User: What is the target?

Advisor: It is a NUDIX hydrolase from Clostridia, or possibly one domain of it.

User: These are the sequences.

Target: MDILQSVQEYQPYNKEEVKEKQIILDMLAQNKEMILFRDSHLAHATATAMVFNEKKDKVLMIKHNIFDTWACVGGHADGEKDLLFVAKKELQEETGVCDATPISHEILSLDILLVAGHYKRGEFVPNHLHINATFGFIAKESVKLRIKEDENSDVAWIPLEEISARCKEEEFVKVYKKIIKKII

Starting minibinder: SKKKKKTRKELFKLMQKFNKKMKKEFKKYAKSIGDEEVVEKIEEKIKKLNAEYLKEYQKLTKKLT

Where is the site?

Advisor: The binder's two helices cover a largely hydrophobic target patch around I23, M27, L42, L114 and L129, and the adjoining stretch from A116 to N127. The structures and binding effects, however plausible, are computed rather than measured. Each candidate is compared with the template, the best design so far.

User: Binder Y53 rests on target G117 and F124 and hydrogen-bonds to the G117 backbone. Is Y53->L a gain-of-affinity mutation?

Advisor: No, predicted affinity drops sharply, and no reliable bound arrangement emerges. Leucine probably falls short because it cannot make a side-chain hydrogen bond to this loop.

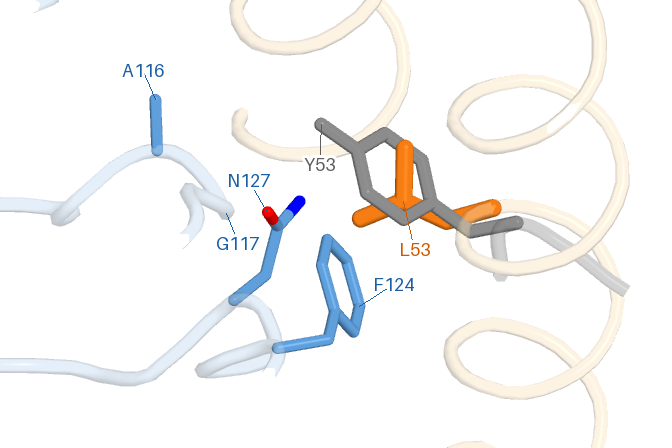
Y53->L near target G117 and F124, with the old side chain gray, the new one orange and target residues blue. Here and below, any dashes link polar atoms that lie close in one sampled model; the text goes by what most predictions agree on, which may be fewer bonds.

User: Is the binder worse with Y53->W at that same spot?

Advisor: Yes, it is predicted to bind worse. Tryptophan keeps the hydrogen bond and packing, and binder L11 and F12 now reach target F67, so the contacts don't explain the decline.

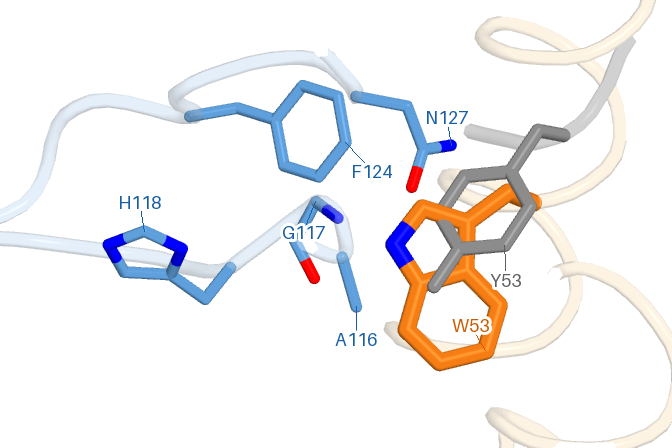
Y53->W beside target G117, F124 and N127.

User: Binder I46 touches target L42, N50 lies against P126 and hydrogen-bonds to N127, and L54 contacts Y119 and F124. What is your verdict on I46->L, N50->A and L54->H?

Advisor: Unfavourable; predicted binding goes down. H54 adds a hydrogen bond to target Y119, but L46 only grazes target L42 and A50 loses the bonds to target N127. Those losses may outweigh the gain.

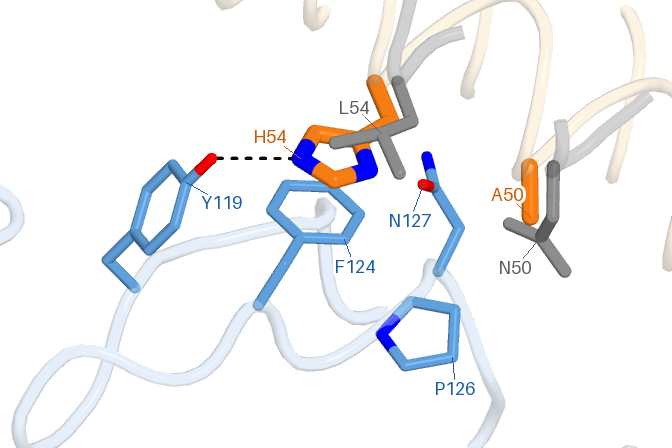
N50->A and L54->H near target Y119, F124, P126 and N127.

User: Binder Y57 leans on target H118 and Y119. Does Y57->R gain affinity?

Advisor: No, predicted affinity falls steeply, with no dependable placement on the target. A flexible, charged side chain seems a poor substitute for a flat ring against these aromatic residues.

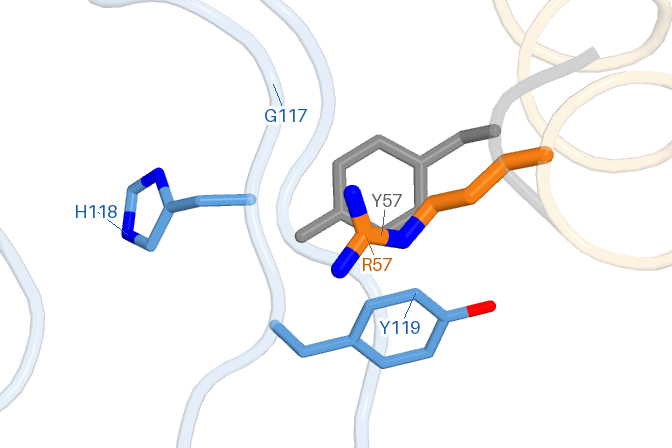
Y57->R beside target G117, H118 and Y119.

User: Binder F26 sits among target L42, L114, H128 and L129, while Y53 and L54 share target F124. Is the binder worse after F26->I, Y53->H and L54->Y?

Advisor: Yes, far worse in the prediction, which cannot settle on a complex. Losing the ring at 26 may leave the hydrophobic patch underfilled, but any of these mutations could be responsible.

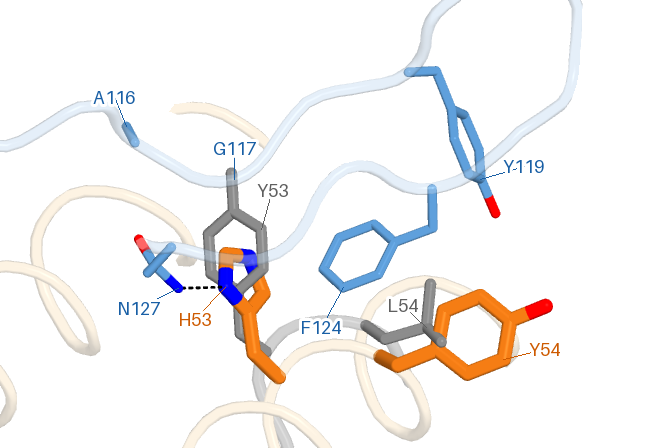
Y53->H and L54->Y near target G117, Y119 and F124.

User: Binder A30 touches target I23, and E43, like F26, touches target L42. How do you judge F26->D, A30->D and E43->S?

Advisor: Very unfavourable; predicted binding plunges and the docking becomes uncertain. Carboxylates are costly to bury against hydrophobic side chains, which is a likely cause.

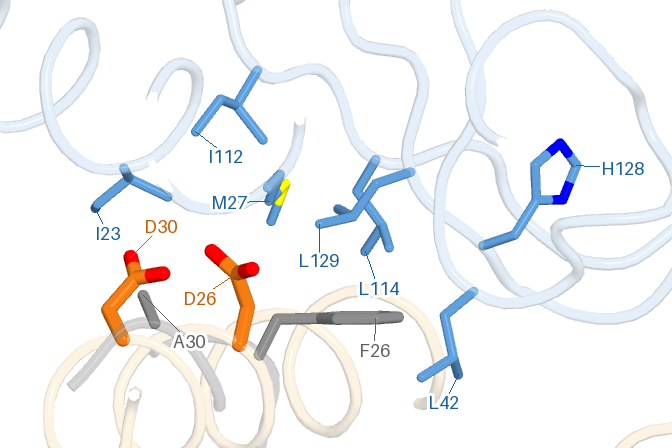
F26->D and A30->D, laid onto the earlier design's pose, near target I23, L42, L114 and L129.

User: Binder K23 contacts target L114 and forms a salt bridge with E171. Does K23->Y raise affinity when joined by N50->E and L54->Q, at the positions facing target N127 and F124?

Advisor: No, expected affinity is much lower, and no convincing complex forms. The mutations remove a positive charge, an amide and a hydrophobic side chain together, so their effects can't be separated.

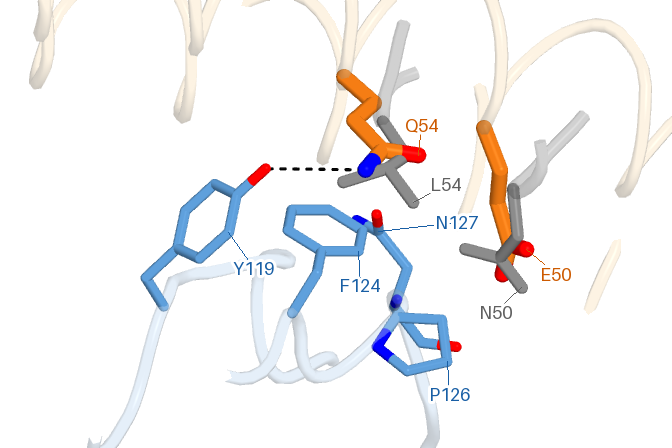
N50->E and L54->Q near target Y119, F124, P126 and N127.

User: Binder N50 hydrogen-bonds to both the backbone and side chain of target N127. Is the binder worse with N50->Q alone?

Advisor: Yes, it binds worse in the model. Glutamine keeps the backbone bond but loses the other, and binder E43 and I46 leave target L42. The shorter amide apparently fits this spacing better.

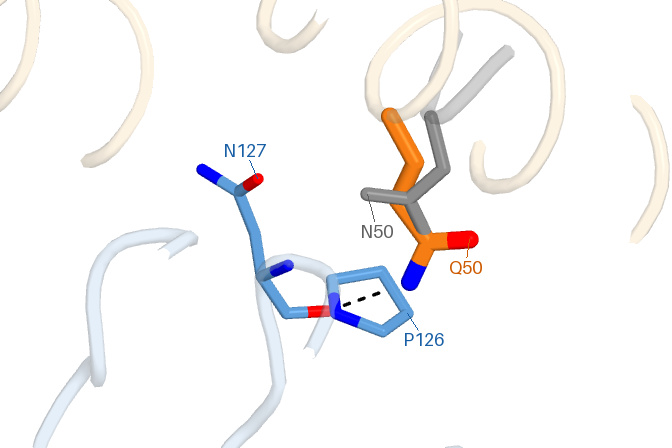
N50->Q beside target P126 and N127.

User: Binder N19 rests against target L114. What verdict does N19->A get?

Advisor: Neutral; predicted binding is about flat. Alanine still touches target L114, suggesting that the amide adds little. The template stays as it is.

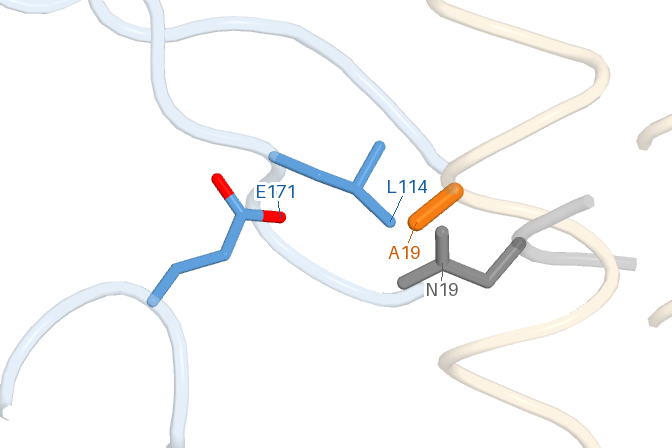
N19->A near target L114 and E171.

User: Binder Y29 covers target M27 and L42, N50 bonds to target N127, and Y53 bonds to target G117. Do Y29->M, N50->Y and Y53->L increase affinity?

Advisor: No, computed affinity is greatly reduced, and the binder's position is unresolved. Y53->L has that effect alone, so this says little about the other two.

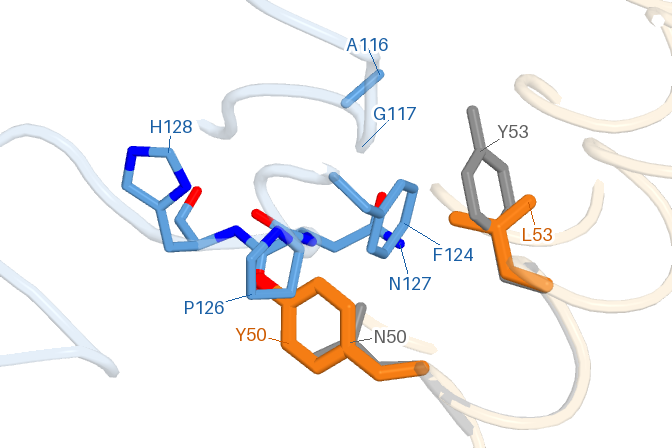
N50->Y and Y53->L, laid onto the earlier design's pose, near target G117, F124, P126 and N127.

User: G34, in the binder's loop, just brushes target Q30. Is the binder worse after G34->N?

Advisor: No, it is predicted to bind better, and this becomes the template. Asparagine hydrogen-bonds to target Q30, plausibly securing the loop at the site's polar edge. Binder I33 also gains target M27, although some packing elsewhere is lost.

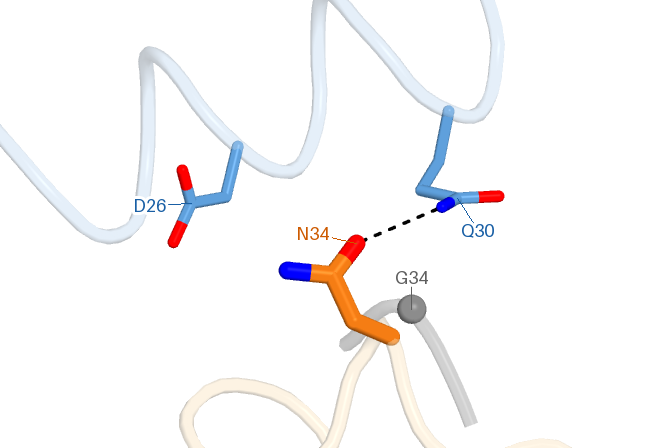
G34->N beside target D26 and Q30.

User: Binder L11 has no consistent contact with the target. What is the verdict on L11->Q?

Advisor: Unfavourable; modelled binding goes down. Glutamine makes no lasting contact either, but binder F12 loses target K168 and M15 loses target F67. Leucine may help position that end of the helix.

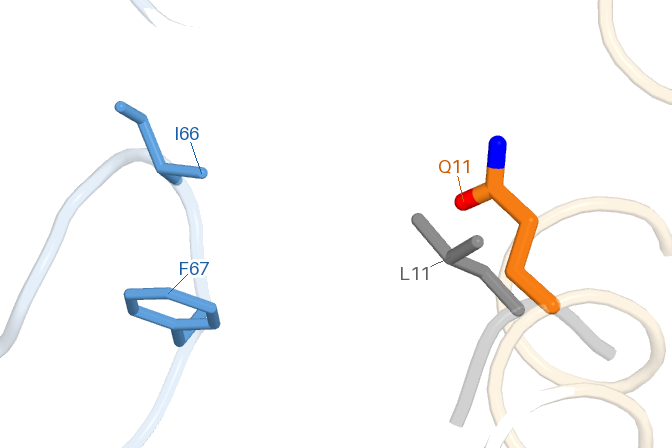
L11->Q near target I66 and F67.

User: Binder M22 touches target L114 and N127, K27 has no regular partner, and Y53 still meets target G117 and F124. Do M22->F, K27->D and Y53->Q gain affinity?

Advisor: Yes, predicted affinity improves, and all three enter the template. The binder shifts, with F22 reaching target L42, L114, N127, H128 and L129, much of the surface binder F26 covers in the starting design. Q53 touches target F124 and hydrogen-bonds to the backbone and side chain of N127, while D27 stays unengaged. Fuller hydrophobic packing and amide pairing could both help, but neither is tested alone.

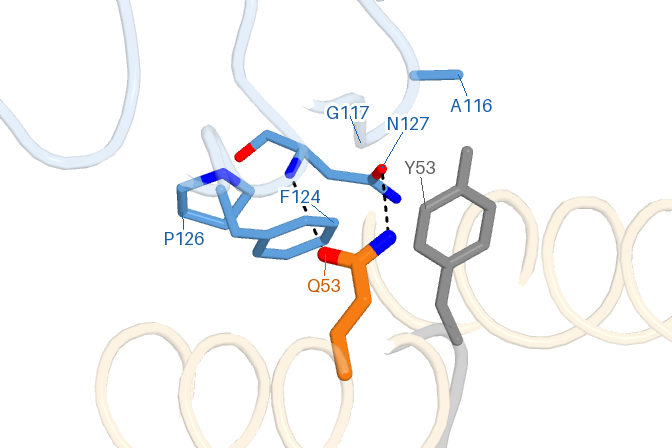
Y53->Q near target G117, F124, P126 and N127.

User: Binder F26 now contacts target I112 and L129, I33 contacts target D26, M27 and Q30, and I46 skims target H41 and L42. Is the binder worse after F26->L, I33->V and I46->V?

Advisor: Yes, it is expected to bind far worse, and no trustworthy complex appears. Each side chain shrinks, suggesting that size matters here as well as hydrophobicity.

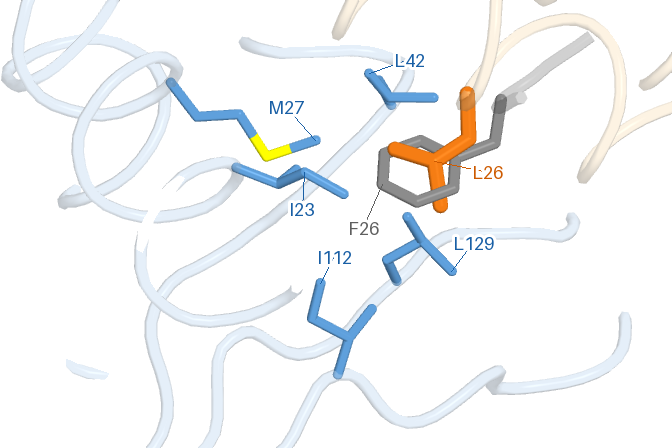
F26->L among target I23, M27, L42, I112 and L129.

User: Binder N19 touches target L114 and bonds to N127, F22 fills the hydrophobic patch, and L54 meets target F124. How do N19->D, F22->V and L54->V fare?

Advisor: Very unfavourably; predicted binding falls a long way. D19 keeps its contacts and V54 moves to target P126, but V22 only grazes target N127. The lost ring is the likeliest cause, though it isn't isolated.

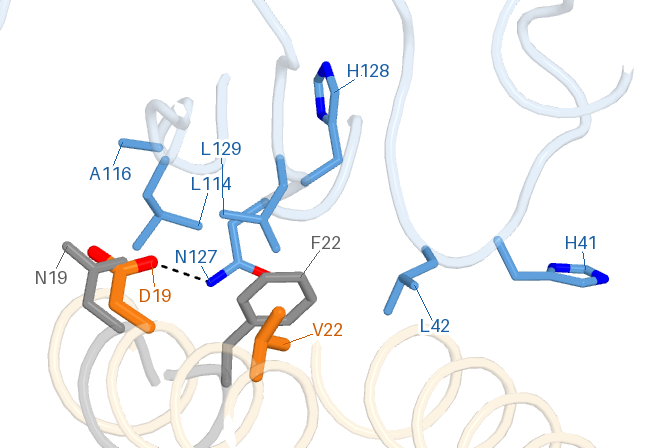
F22->V and N19->D near target L42, L114, N127, H128 and L129.

User: Binder F18 bonds through its backbone to target N127, K47 touches target H41, and T61 touches target Y119. Do F18->Y, K47->I and T61->L improve affinity?

Advisor: No, they reduce predicted affinity. I47 and L61 keep their partners, but Y18 loses its hydrogen bond, and binder Q53 loses its bond to the target N127 backbone. Weaker anchoring there may be the reason.

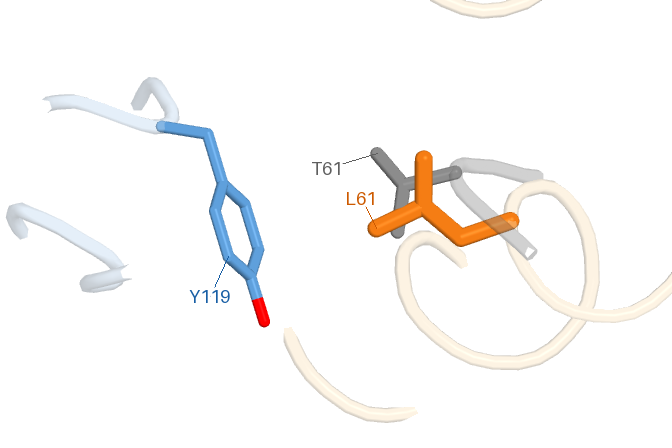
T61->L beside target Y119, with the old binder laid onto the new pose.

User: In this template binder N19 bonds to target N127 as well as touching L114. Does N19->A make a worse binder here?

Advisor: No, it is predicted to bind about the same, so the template is kept. Alanine touches target A116 instead. Binder N50 picks up bonds to target N127, and Q53 trades the target N127 backbone for that of G117, which may compensate.

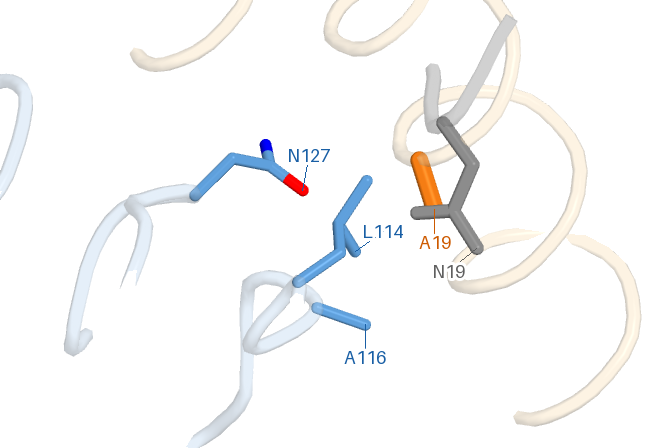
N19->A near target L114, A116 and N127.

User: Binder K31, V39 and K55 all lack stable target contacts. What is your verdict on K31->D, V39->F and K55->R?

Advisor: Favourable; predicted binding goes up, and all three are carried forward. D31 forms a salt bridge with target K19, F39 lies against target M27, Q30 and N31, and R55 finds no steady partner. Binder Y29 and the N34 backbone also bond to target D26. A complementary charge and a larger side chain probably extend the interface along this target helix, though their shares are unknown.

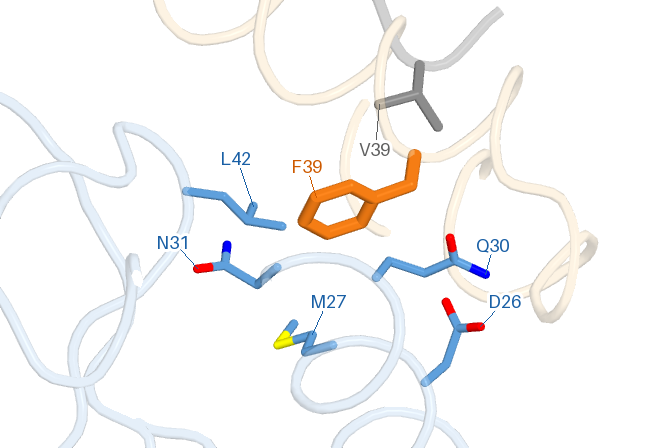
V39->F near target D26, M27, Q30 and N31.

User: Which design is best overall?

Advisor: That one, which carries M22->F, K27->D, K31->D, G34->N, V39->F, Y53->Q and K55->R. It has a confidently modelled interface and is predicted to bind far better than the start.

Final minibinder: SKKKKKTRKELFKLMQKFNKKFKKEFDKYADSINDEEVFEKIEEKIKKLNAEQLREYQKLTKKLT

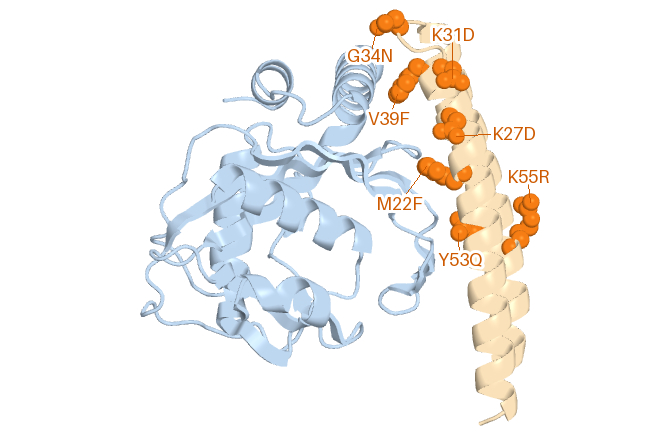
The whole final complex, with the target pale blue, the binder pale orange and side chains that differ from the start as orange spheres.

User: What does this target want from a binder?

Advisor: The predictions favour large aromatic side chains at binder positions 22 and 26, covering target I23, L42, I112, L114 and L129. Along the target helix, they favour asparagine at binder 34 and, as part of a combined change, an acid at 31 facing target K19 and phenylalanine at 39 against target M27.

Around target F124 and N127, they favour a short amide at binder 50, a hydrogen-bonding side chain at 53 and tyrosine at 57. Glutamine suits 53 in the shifted arrangement that includes binder F22. Binder position 19 tolerates alanine, while L11 seems worth keeping despite its lack of steady contact.

The predictions argue against leucine or tryptophan at binder 53, arginine at 57 and glutamine at 50, each tested on the starting design. They also disfavour shrinking the hydrophobic side chains or placing acids against the hydrophobic patch, though that evidence comes from grouped mutations.